A nanobody against a muconolactone isomerase domain

This site asked a binder to cover a chemically mixed surface: a helix where small alanines lie among polar and acidic side chains, and beside it a strand offering hydrophobic groups and backbone hydrogen bonds. The target was a muconolactone isomerase domain-containing protein from Actinomycetota. Nothing here was measured, and every structure and effect on binding is a computed prediction.

Target sequence: MNSYMVVATFKDGVTQEEIRELIPAEQAQAKVLEEKGLLGVIKVAMPRRTVFIEAFAQDETDLASTIASLPLAKLWDLEFFATTPPAGTLPQ

Starting nanobody: QVQLQESGGGLVQAGGSLRLSCAASGSIYDDDLLGWYRQAPGKQREFVAISLGDVNMRAGSVKGRFTISRDNAKNTVYLQMNSLEPEDTAVYYCNVHRRGVDYWGQGTQVTVSA

Numbering runs sequentially along each chain, with no antibody scheme applied. In the starting model, the nanobody's I50, L52, V55 and M57 in CDR2 covered the target's helical surface around A64 and A68, while its R58 and G60 paired with the backbone of the target strand at L78 and F80.

The first mutant, R58W in CDR2, was predicted to bind much more weakly than the starting design. Tryptophan kept the backbone hydrogen bonds to target L78 and F80 but lost the arginine's contact with E79. Nanobody K63 moved against E79, apparently without making up the loss.

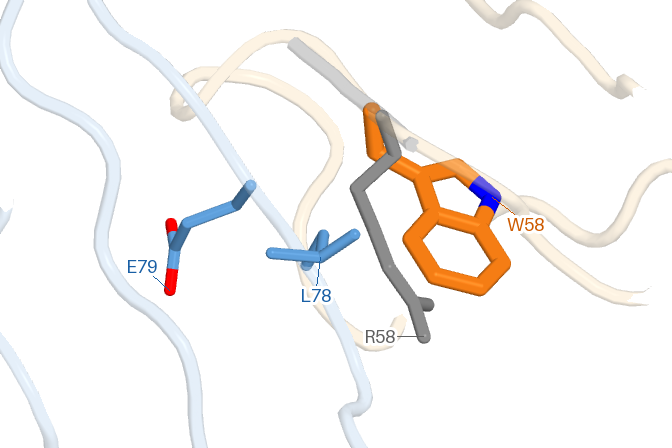
R58W beside target L78 and E79, with the old side chain gray, the new one orange and target residues blue. In every panel, a dashed line is a polar contact in that particular model; a bond that most other predictions lack is treated as absent in the text.

R58G also gave much weaker predicted binding than the start. The backbone pairing again survived, and only the contact with target E79 disappeared. Excess bulk could not be blamed here, which suggested that the arginine side chain itself mattered.

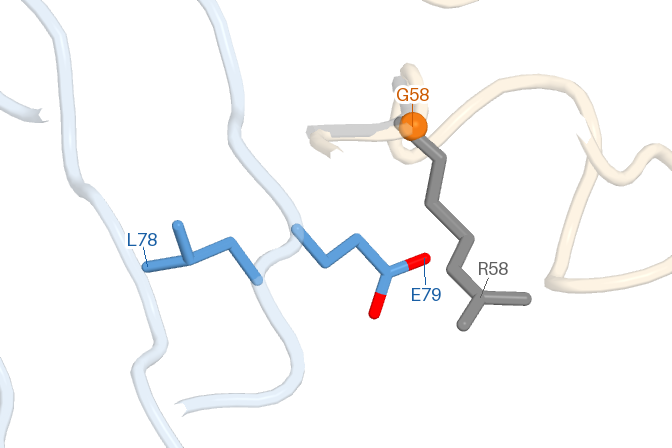
R58G with target L78 and E79.

With R58Y, the nanobody was again predicted to bind much more weakly than the start. Tyrosine held the strand pairing and lost target E79, although nanobody K63 formed a salt bridge with that glutamate. All three replacements were consistent with a preference for a long, positively charged side chain beside this acid.

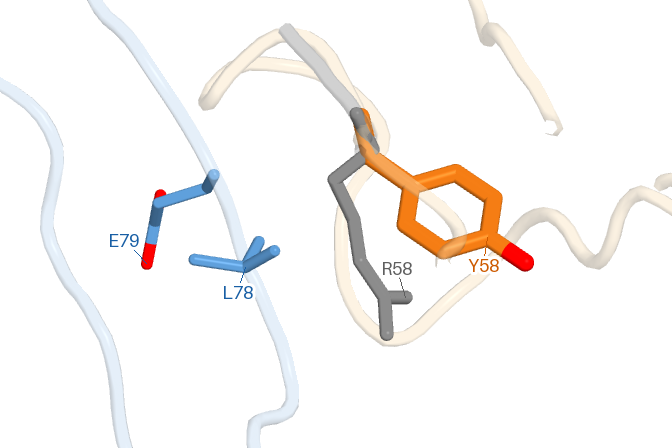
R58Y with target L78 and E79.

V55D, in CDR2, was predicted to bind more weakly than the starting design. Valine had rested against target A68 and A73, whereas aspartate touched K74, and the whole pose shifted. A carboxylate probably suited the nonpolar alanine patch poorly, even with a lysine nearby.

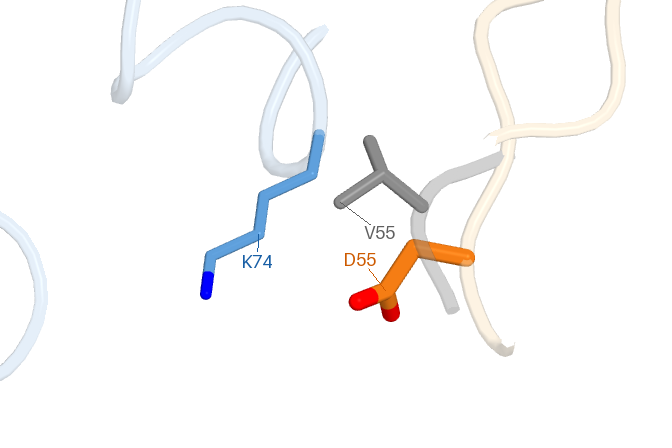
V55D near target K74, with the old binder laid onto the new pose.

The CDR1 mutant L33K was predicted to bind more tightly and became the best design so far. Lysine preserved the leucine's packing against target T61 and added a hydrogen bond to S65. Its hydrocarbon stem and polar tip seemed well matched to this hydroxyl-bearing part of the helix.

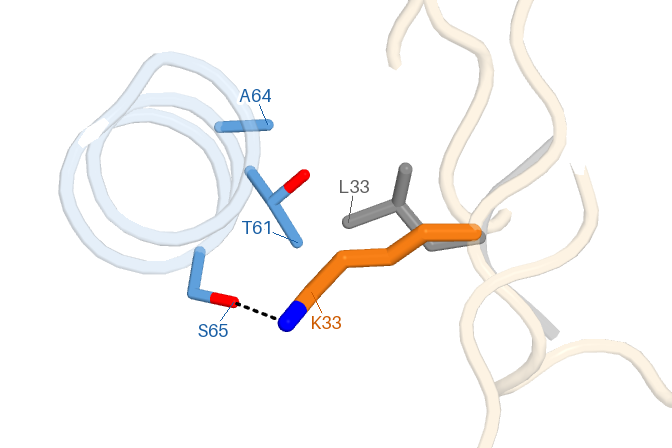
L33K with target T61, A64 and S65.

Adding D102S in CDR3 tightened predicted binding further, and this edit was carried forward too. Neither aspartate nor serine made a lasting contact with the target, though nanobody K63 gained one with target E79. Removing a negative charge may have helped against an acidic site, but the contacts gave no direct explanation.

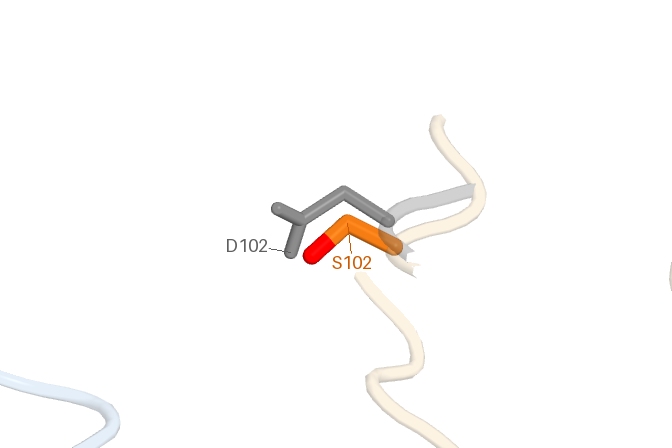
D102S, with no target residue close enough to be drawn.

D54Y, in CDR2, was predicted to bind much more weakly than the L33K+D102S design. The aspartate had only grazed target K11 and K74, and tyrosine grazed K11 alone. A salt bridge that nanobody R58 had by then formed with target E79 was also lost. Either that or the removal of an acid near two lysines could have contributed.

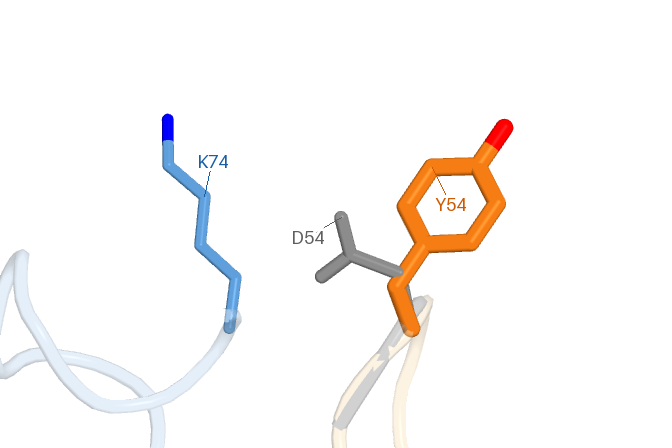
D54Y near target K74.

For L52F, predicted binding was weaker than for the best design so far. Leucine had leaned on target A68, and phenylalanine reached S65 as well. Nanobody K33, however, lost a hydrogen bond to the backbone of target T61, so the ring may have disturbed its neighbour while covering more helix.

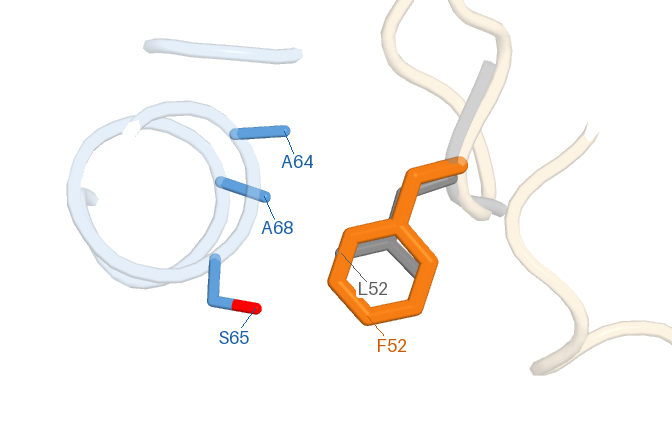
L52F with target A64, S65 and A68.

The V55L mutant was predicted to bind much more weakly. Leucine kept target A68 and reached I67 and L78, but gave up A73, and nanobody L52 came off A68. Taken with V55D, this suggested that the position needed a side chain that was compact as well as nonpolar.

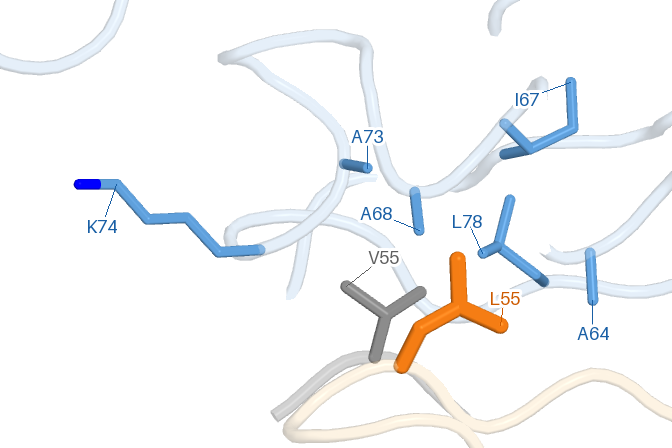
V55L among target A64, I67, A68, A73, K74 and L78.

L52G weakened predicted binding greatly. Glycine could not replace the leucine's contact with target A68, and nanobody K33 lost its hydrogen bonds to both target T61 and S65. The leucine may therefore have helped position the lysine as well as covering the alanine.

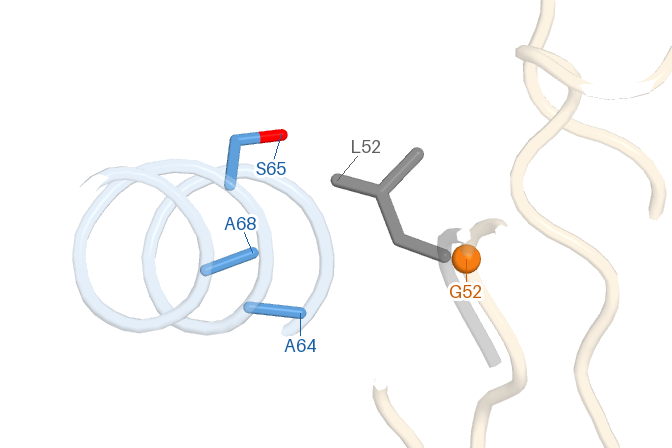
L52G with target A64, S65 and A68.

A59I, in CDR2, left predicted binding essentially unchanged and was not kept. Alanine and isoleucine both merely brushed target F80, so the larger side chain seemed to find little extra to hold.

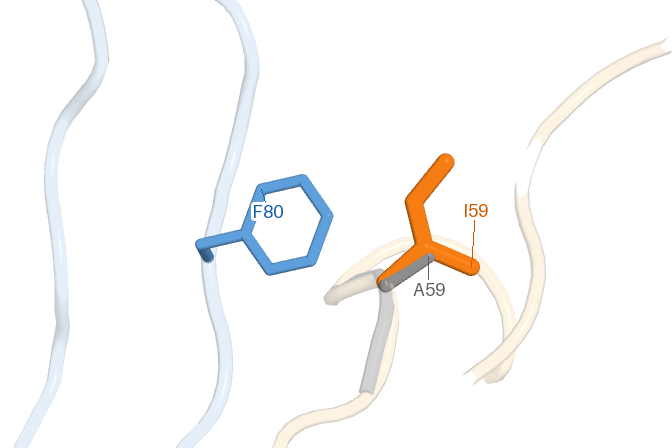
A59I beside target F80.

L52Y was predicted to bind more weakly than the best design so far. Tyrosine touched target A64 and S65 in addition to the leucine's A68, and no contact was lost elsewhere. The contacts did not explain this result, though it echoed the phenylalanine mutant.

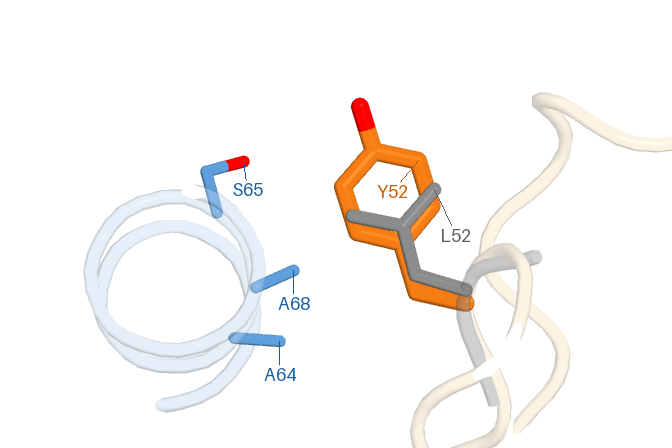
L52Y with target A64, S65 and A68.

With L52A, the design was predicted to bind much more weakly. Alanine scarcely reached target A64 and A68, and nanobody K33 again lost its bond to the backbone of target T61. A methyl group was probably too short to fill the space that leucine had occupied.

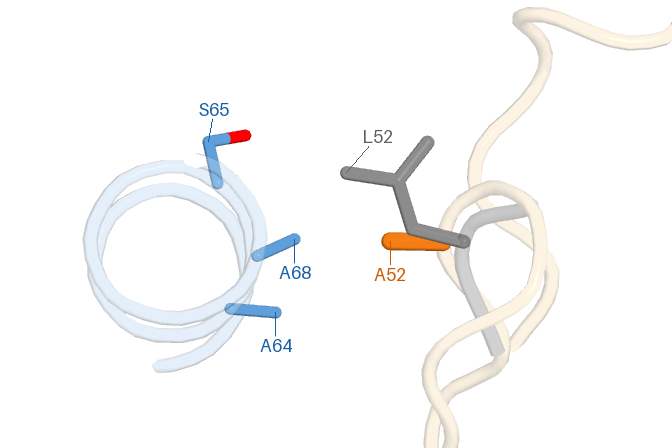
L52A with target A64, S65 and A68.

L34V, in CDR1, was predicted to bind more tightly, making L33K+L34V+D102S the best design so far. Neither leucine nor valine touched the target consistently, so the contacts offered no reason. An indirect effect on the loop carrying the adjacent K33 was possible, but only a guess.

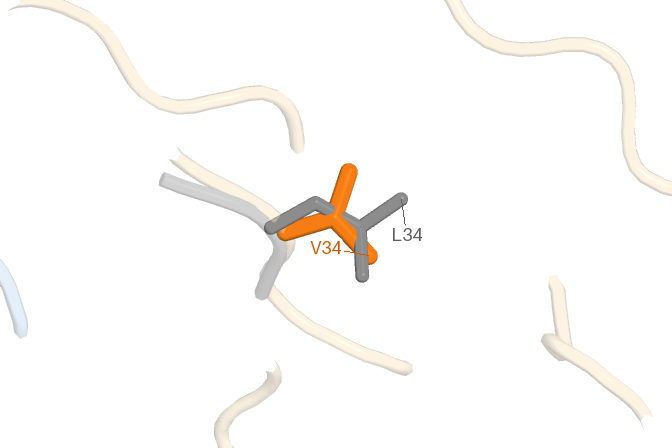
L34V, with no target residue close enough to be drawn.

On that background, L52I was predicted to bind much more weakly. Isoleucine retained target A68 and added A64, yet the bond from nanobody K33 to the backbone of target T61 was lost. Since leucine and isoleucine have the same size, the position of the branch probably mattered.

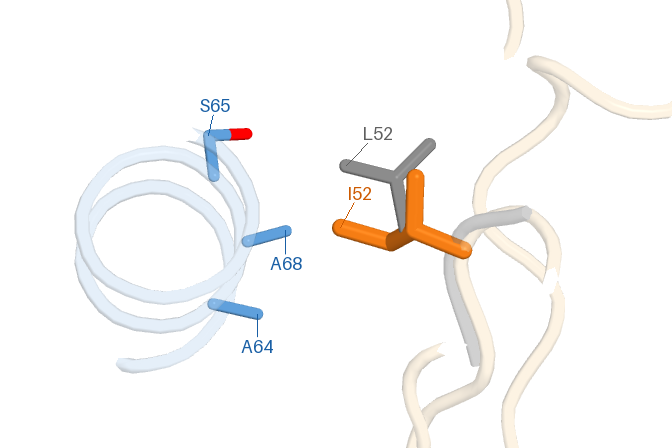
L52I with target A64, S65 and A68.

Predicted binding was also much weaker for I50N in CDR2. The isoleucine's packing against target A64 gave way to a hydrogen bond with the backbone of E60. Nanobody Y37 lost its hydrogen bond to target T61, and nanobody R58 its salt bridge to target E79. The new polar bond apparently could not repay these losses.

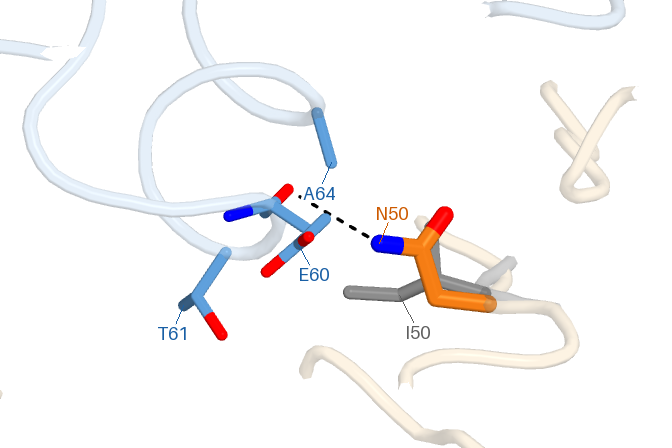
I50N with target E60, T61 and A64.

N56M, also in CDR2, was predicted to bind much more weakly than the best design so far. Both residues made only glancing contact with target L78, which left the drop unexplained. Asparagine may have supported the shape of the loop.

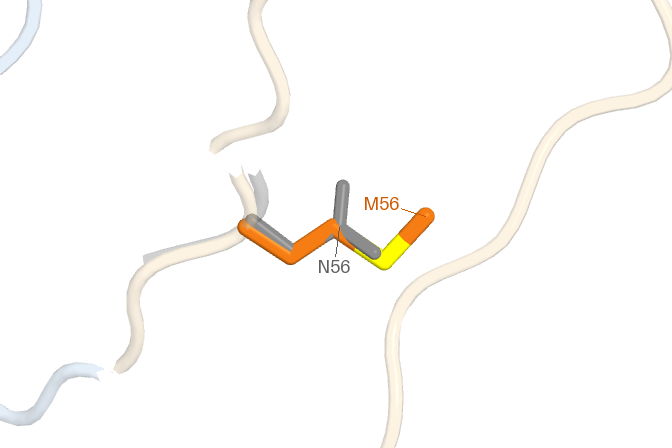
N56M, with no target residue close enough to be drawn.

The best design overall was L33K+L34V+D102S. It was predicted to bind much more tightly than the starting nanobody, and its interface was modelled with confidence.

Final nanobody: QVQLQESGGGLVQAGGSLRLSCAASGSIYDDDKVGWYRQAPGKQREFVAISLGDVNMRAGSVKGRFTISRDNAKNTVYLQMNSLEPEDTAVYYCNVHRRGVSYWGQGTQVTVSA

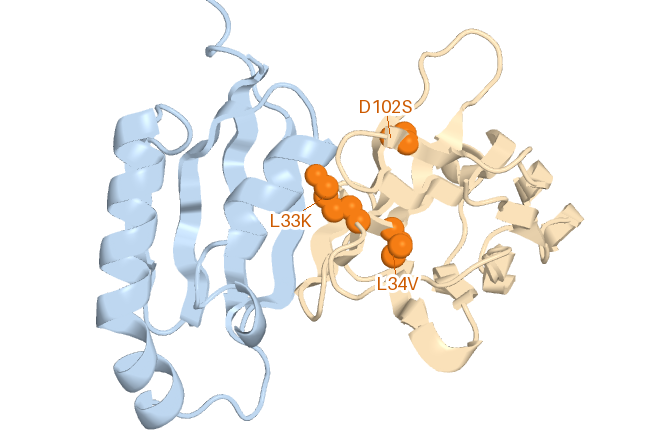
The final complex, with the target pale blue, the nanobody pale orange and the side chains that differ from the start as orange spheres.

The predictions favored a binder that held both strand and helix. Along the strand, nanobody R58 paired with the backbone of target L78 and F80, and nanobody G60 with that of F80, while the R58 and K63 side chains met target E79. Over the helical surface, closely fitted aliphatic residues were preferred: nanobody I50 on target A64, L52 on A68, and V55 on A68, A73 and K74. At target T61 and S65, the preference was for a lysine at nanobody position 33, able both to pack and to donate hydrogen bonds. Nanobody Y37, F47, M57 and H97 completed the interface but were never varied.

Away from the main contacts, the predictions favored V34 and S102 in the nanobody and the retention of its D54 and N56. They argued against replacing its arginine at 58 with an aromatic residue or glycine, putting polar groups at 50 or 55, enlarging 55, or changing the size or branching of the leucine at 52, even when the replacement touched more of the target.